# Redesigning a nanobody against a DUF721 domain-containing protein

Target, a DUF721 domain-containing protein from Candidatus Uhrbacteria: MMHSLKDLLPDALRRGRIGREVATIKLIETFNNLAEERLPANRKQDVRAISYKDQILNVACKNNLAAHWVVSQELNLISALSRSVPEAHVLKIKPKNQVSNYDF

Starting binder, a 120-residue nanobody (VHH): QVQLQESGGGLVQPGGSLRLSCAASGSSISNLIIGWYRQDPGKGRELVALILPNGDTYYAGSVKGRFTISRDNAKNTVYLEMSSLKPEDTAVYYCNAYLIVGDVVVPLFWGQGTQVTVSS

This is the structural model for those sequences.
Amino acid sequence: MMHSLKDLLPDALRRGRIGREVATIKLIETFNNLAEERLPANRKQDVRAISYKDQILNVACKNNLAAHWVVSQELNLISALSRSVPEAHVLKIKPKNQVSNYDF
Amino acid sequence: QVQLQESGGGLVQPGGSLRLSCAASGSSISNLIIGWYRQDPGKGRELVALILPNGDTYYAGSVKGRFTISRDNAKNTVYLEMSSLKPEDTAVYYCNAYLIVGDVVVPLFWGQGTQVTVSS
């Protein structure tokens, strides 16, 4: 059934799908490094990148102060991410509030 | 619950080789993405290599051609074989794991780290 589909796809398309997973991990860890570097020690865990889809990096924020930081720093963060992960084209960093247990 | 333990670090001369191990316990790592990172004091963590469940790999440009990541599911272990070591490879090396569920990457665990020192 599905074992043949992978063999029928061009190598470039197959590599593109795999590259997305790696780019997501690089974005997440780069963002988390930037946040750790730029936030005070007691607030380093207030933001965490959790997903990347359709050029939007979603960031879990512990509270409104964390969400404000993300919004206020968005352009600087996108610039740093583009330098570190040039294969990813982040257009927006979207804060997601920690308002439900099942969001985490 | 998966726990990760790094080993194999040490002191080596420039041009030398080391093999790092990331041994997992608790449950299988066969469906996880495993990464190796390194960190110098005062700097952020640098991604060194990743290995995906399907065996595909990624390497940072600074180590490409010198380092090889591999997975042995029977031993529940991931290896980083490092060759042609340079002083700038000196760092604490960490392994970690991710689970991907749809569009969400779930960082699961980090190891404790193993020191690699490249010095004459």

The target site is largely helical. Hydrophobic I18, V22, I25 and I28 lie among polar and charged R14, E21, T24, K26, E29 and N33, with strand residues A49, I50, S51 and K53 alongside. Numbering runs sequentially along each chain and follows no antibody scheme.

All structures and effects here are computed by comparing predicted interfaces, and none is measured. Each step makes substitutions in the binder and is judged against the incumbent, the best design so far.

## 1. N54→G/V105→I

Q: Briefly, what does N54→G/V105→I do to predicted binding?

A: It improves it. In CDR3, V105 rests on target T24 and I28 and forms a backbone hydrogen bond with target I50. The larger isoleucine gives up the I28 and I50 contacts and lies against target E21, T24 and I25. In CDR2, N54 only grazes target I18, and glycine makes no lasting contact, while nearby binder D56 gains a salt bridge to target R14. Better helix packing or the new charge pair could be responsible, so neither substitution can be credited alone. Both are carried forward.

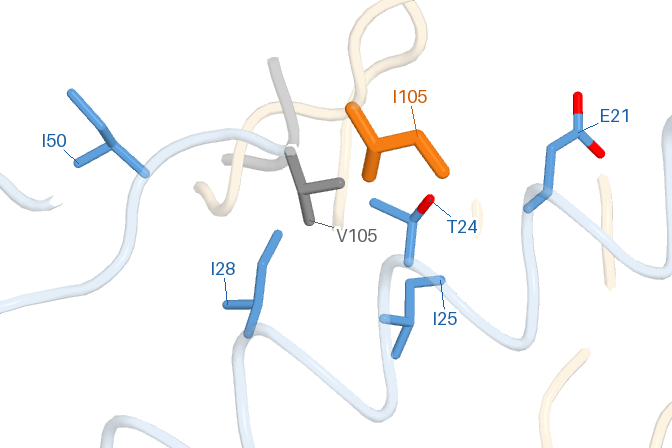
V105→I with target E21, T24, I25, I28 and I50, showing the old side chain in gray, the new one in orange and target residues in blue. In every panel, a dashed line is a polar contact in that particular model; only those that persist from model to model count as bonds in the text.

## 2. L50→V

Q: In modelled binding, is L50→V an improvement or a regression from the incumbent?

A: A regression. L50 in CDR2 spans target V22 and I25, whereas the shorter valine reaches only V22. Binder Y58 picks up target I18, but binder D56 loses it, and framework R45 loses its backbone hydrogen bond to target N33. Leucine's reach seems to matter on this hydrophobic patch, and L50 stays.

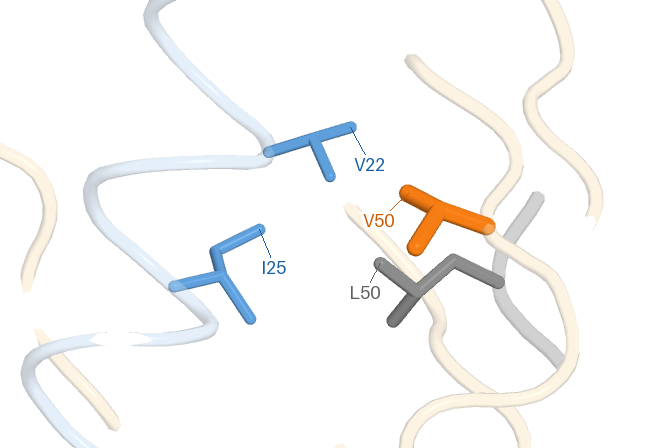
L50→V with target V22 and I25.

## 3. L50→G/D103→N

Q: How should L50→G/D103→N rank against the incumbent in predicted binding?

A: Far below it. Glycine removes the side chain covering target V22 and I25, and asparagine removes the charge with which CDR3's D103 pairs with target K53. The variant cannot be placed reliably on the target, so there are no new contacts to interpret. Step 2 makes position 50 a suspect, but the effects cannot be separated. Both substitutions are dropped.

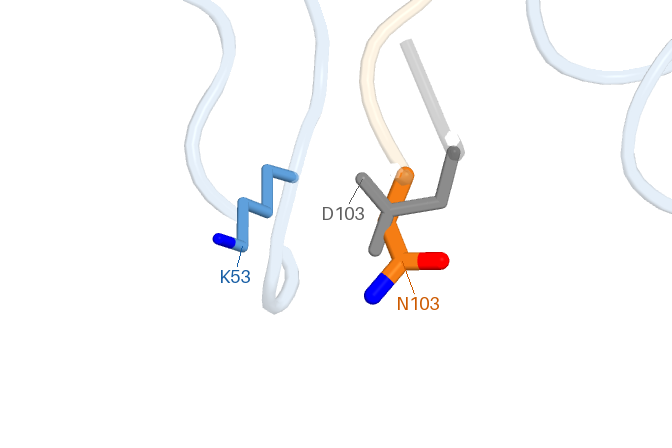
D103→N with target K53.

## 4. V106→I

Q: Is predicted binding preserved with V106→I?

A: Yes, essentially preserved. Valine and isoleucine at this CDR3 position both just brush target I50, so the extra carbon apparently finds little to press against. The incumbent stands.

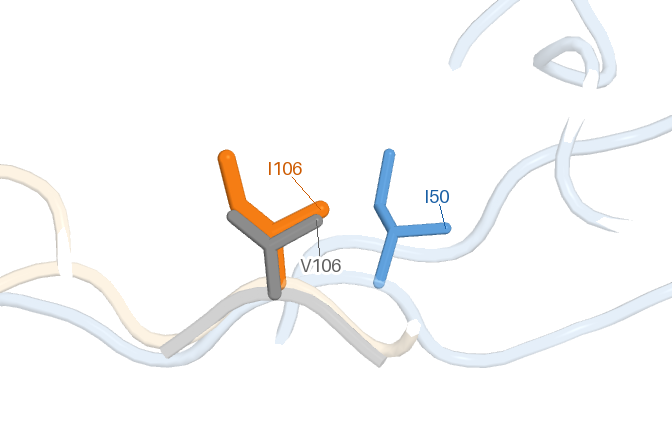
V106→I with target I50.

## 5. Y98→K

Q: Could you say whether the binder is expected to attach better after Y98→K?

A: No, it is expected to attach far less well. Y98 in CDR3 lies against target I25 and E29 and hydrogen-bonds to E29. Lysine keeps the I25 contact and forms a salt bridge with E29. Binder Y37 gains a hydrogen bond to E29 and binder V104 and I105 engage target I50, while binder R45 loses its bond to target N33. The gains do not compensate, which suggests that a flexible charged chain is a poor replacement for a broad, rigid ring. Y98 stays.

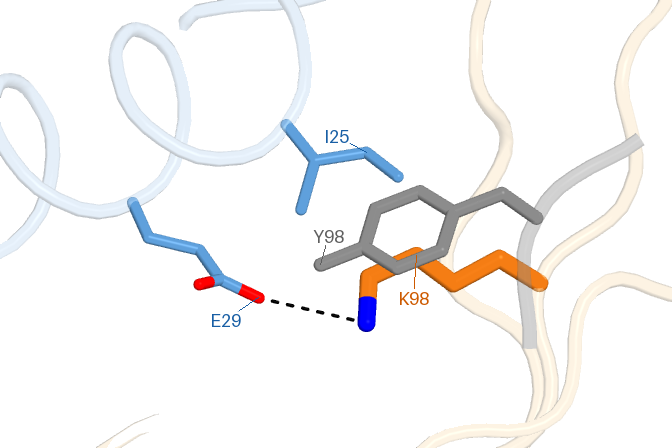
Y98→K with target I25 and E29.

## 6. L50→I/Y98→R

Q: Does L50→I/Y98→R cost us anything in predicted binding?

A: Yes, a great deal. Isoleucine at 50 keeps target I25 but loses V22. Arginine at 98 behaves like lysine, touching target I25 and pairing with E29, and binder V104 and I105 again engage target I50. The loss could come from the altered shape at 50, the missing ring at 98, or both. Neither substitution is kept.

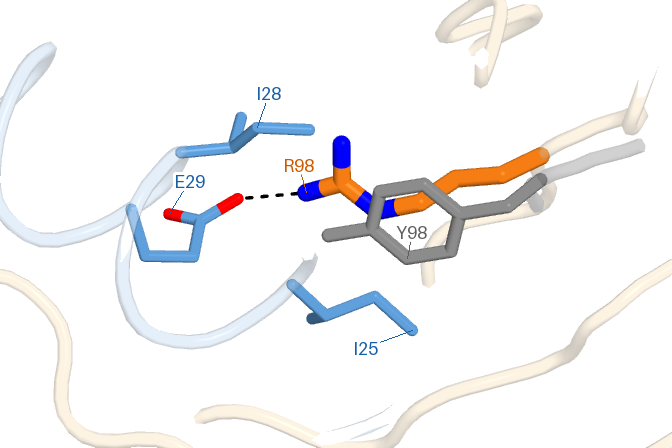
Y98→R with target I25, I28 and E29.

## 7. Y98→N

Q: Briefly, what is the computed effect of Y98→N on binding?

A: It impairs it severely. Asparagine scarcely reaches target I25 and no longer engages E29. Binder Y58 also loses its hydrogen bond to target K26, although binder P107 gains contact with target F104. Neither long positive side chains nor a short polar one stand in for tyrosine, probably because it supplies both a packing surface and a well-placed hydroxyl. The incumbent stands.

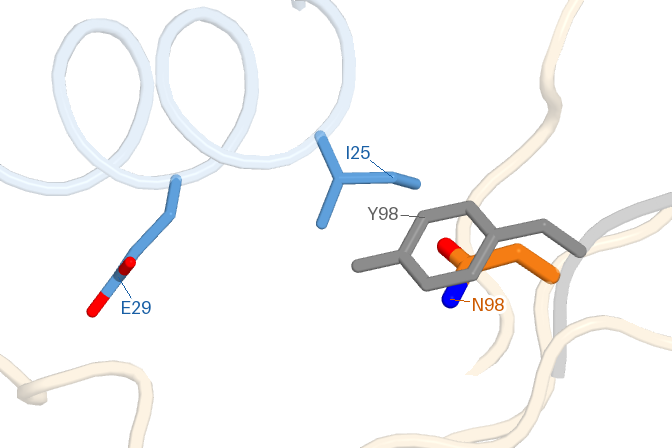
Y98→N with target I25 and E29.

## 8. L52→F

Q: Is L52→F an improvement or a regression in modelled binding?

A: An improvement. L52 in CDR2 sits against target I18 and E21. Phenylalanine keeps those contacts and extends to target V22, so its ring likely buries more of the helix's hydrophobic face. F52 joins G54 and I105 in the incumbent.

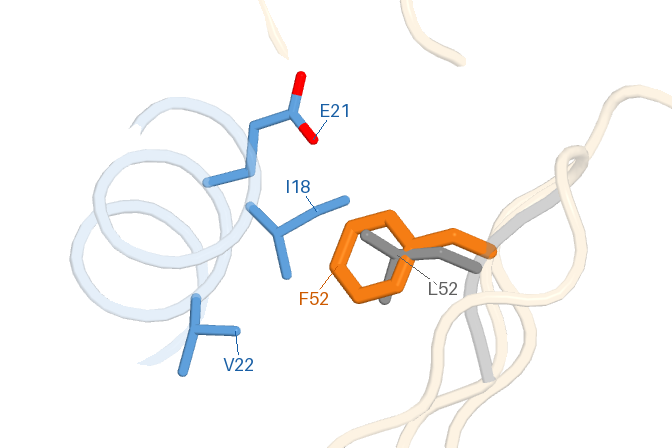
L52→F with target I18, E21 and V22.

## 9. V106→I

Q: With F52 in place, where does V106→I rank in predicted binding?

A: Level with the incumbent. Binder V106 now rests on target F104, while isoleucine only skims target I50. Losing the F104 contact makes no clear difference, suggesting that it contributes little. V106 stays.

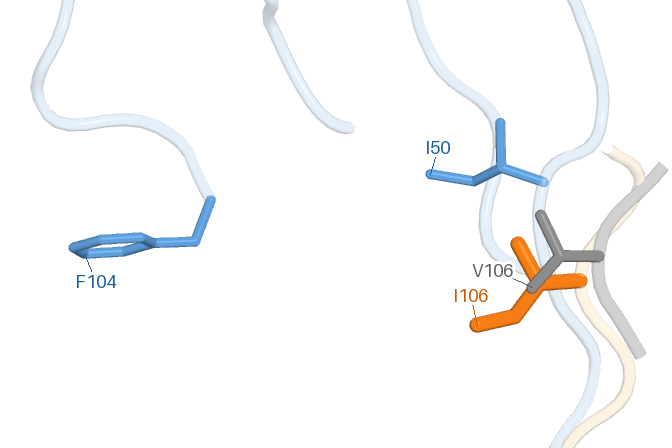
V106→I with target I50 and F104.

## 10. F52→S/D103→A

Q: Is computed binding preserved with F52→S/D103→A?

A: No, it is greatly reduced. Serine retains only a faint contact with target I18, where phenylalanine covers I18, E21 and V22. Alanine loses the packing and salt bridge with target K53 and merely grazes target Y52. Binder I33 gains contact with target E21. Given step 8, removing the ring is a plausible cause, but this pair does not isolate it. Both substitutions are dropped.

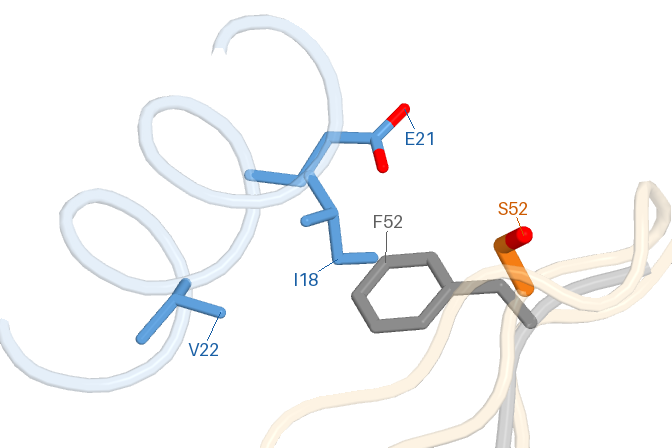
F52→S with target I18, E21 and V22.

## 11. V104→T

Q: Could you say whether the binder is predicted to attach better after V104→T?

A: No, about as before. Threonine has nearly valine's shape, with a hydroxyl in place of a methyl, and either residue at this CDR3 position rests on target S51. The spot seems to tolerate some polarity without rewarding it. V104 stays.

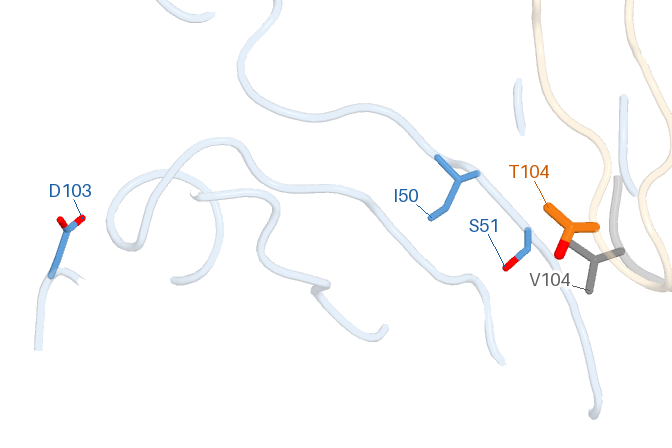
V104→T with target I50, S51 and D103.

## 12. Y58→G

Q: Does Y58→G cost anything in modelled binding?

A: Yes, it weakens it. Y58 in CDR2 lies across target V22 and K26 and hydrogen-bonds to K26, while glycine holds no contact. Other packing disappears too: binder L47 on target K26, binder D56 on target R14 and binder V106 on target F104. The tyrosine probably steadies this side of the interface, and it stays.

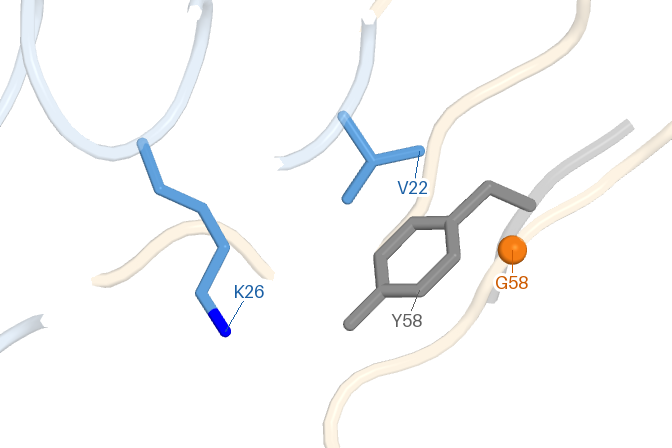
Y58→G with target V22 and K26.

## 13. D103→G

Q: Briefly, how does D103→G affect predicted binding?

A: It improves it. Binder D103 leans on target K53 and forms a salt bridge with it. Glycine has no lasting target contact, and binder V106 also loses target F104, so the contacts do not explain the gain. Glycine's backbone freedom may help CDR3 settle, but that is conjecture. Since the salt bridge appears dispensable, suspicion in steps 3 and 10 falls more heavily on positions 50 and 52, though asparagine and alanine at 103 are not tested alone. G103 enters the incumbent.

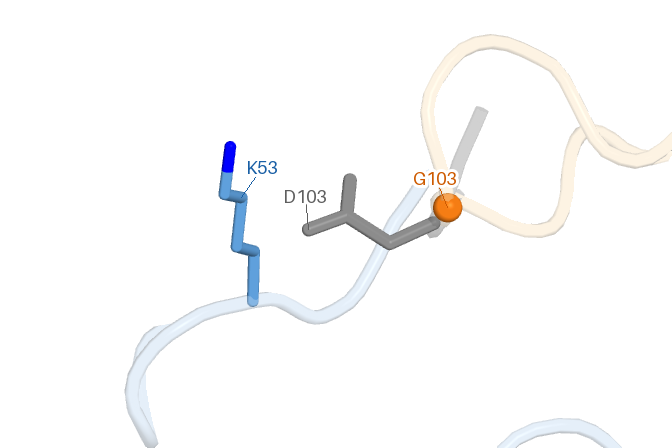
D103→G with target K53.

## 14. P107→L

Q: For predicted binding, is P107→L an improvement or a regression?

A: A regression. P107 in CDR3 nestles against target I28 and I50. Leucine keeps neither contact, and the binder shifts on the target. In the new position, binder I100 meets target I25, binder V104 meets target S51, and binder G103 makes a backbone hydrogen bond with target Y52. However, binder L50 loses target V22, and binder L47 and Y58 no longer rest on target K26. Proline's rigid ring may hold the loop in a shape that suits the rest of the interface. P107 stays.

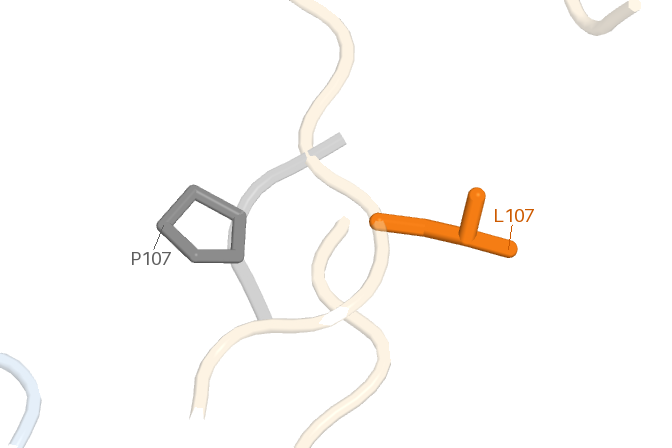
P107→L, with the old binder laid onto the new pose and no target residue close enough to be drawn.

## 15. L50→V

Q: With F52 and G103 present, how does L50→V rank in computed binding?

A: Below the incumbent. This time valine loses target V22 and hardly reaches I25. Binder I33 also loses target I25, and a new hydrogen bond from binder N96 to target E29 does not make up the difference. As in step 2, valine seems unable to span the patch that leucine covers. L50 stays.

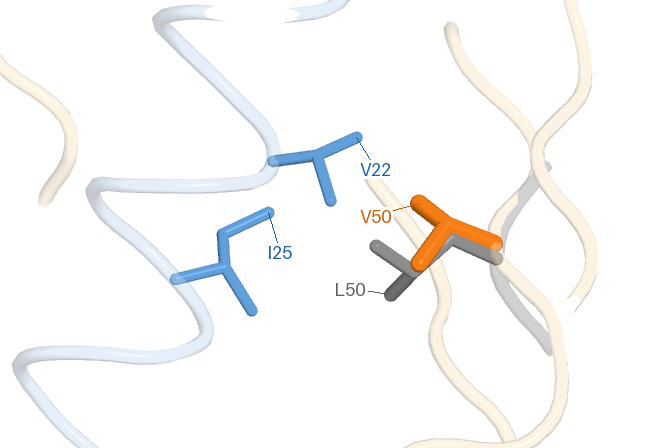
L50→V with target V22 and I25.

## 16. I100→K

Q: Is predicted binding preserved with I100→K?

A: Yes, essentially unchanged. I100 in CDR3 has only slight contact with target E21. Lysine lies against E21 and forms a salt bridge with it, but also brings its positive charge close to target R17. Attraction and repulsion may roughly cancel. The incumbent stands.

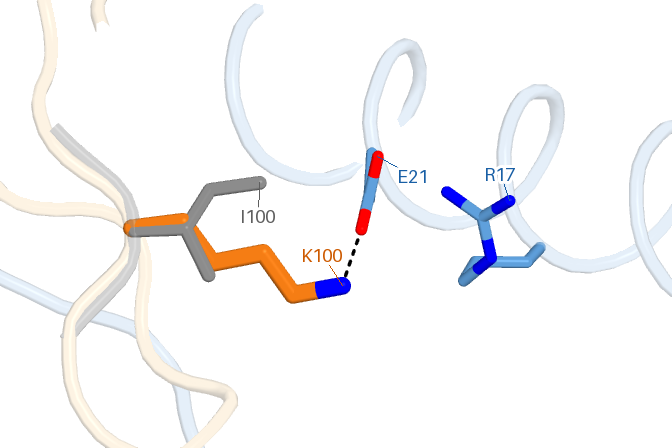
I100→K with target R17 and E21.

## The resulting design

The best design carries L52→F/N54→G/D103→G/V105→I. It is predicted to bind far better than the starting nanobody, and its interface is modelled with confidence.

Final sequence: QVQLQESGGGLVQPGGSLRLSCAASGSSISNLIIGWYRQDPGKGRELVALIFPGGDTYYAGSVKGRFTISRDNAKNTVYLEMSSLKPEDTAVYYCNAYLIVGGVIVPLFWGQGTQVTVSS

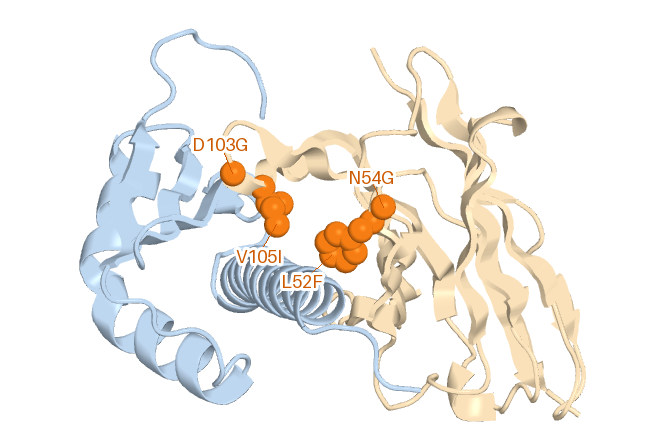
The final complex, with the target in pale blue, the binder in pale orange and the side chains that differ from the start as orange spheres.

## What this target wants from a binder

The predictions favor close hydrophobic coverage of the target's helical face at I18, V22 and I25. That means leucine at binder position 50 to span target V22 and I25, and an aromatic ring at 52 to cover target I18, E21 and V22. Tyrosines at 58 and 98 combine packing with hydrogen bonds to target K26 and E29, respectively, and proline at 107 fits against target I28 and I50.

Glycine is favored over aspartate at binder position 103. Isoleucine at 105 and glycine at 54 are favored as a pair, accompanied by a salt bridge from binder D56 to target R14. Binder positions 100, 104 and 106 tolerate the substitutions tried without a clear gain.

The predictions argue against shortening binder L50, removing the rings at 52, 58 or 98, and replacing P107 with leucine. They also give little reason to chase charge pairs: a salt bridge to target E29 does not replace tyrosine, one to E21 brings no net benefit, and the one to K53 can be given up.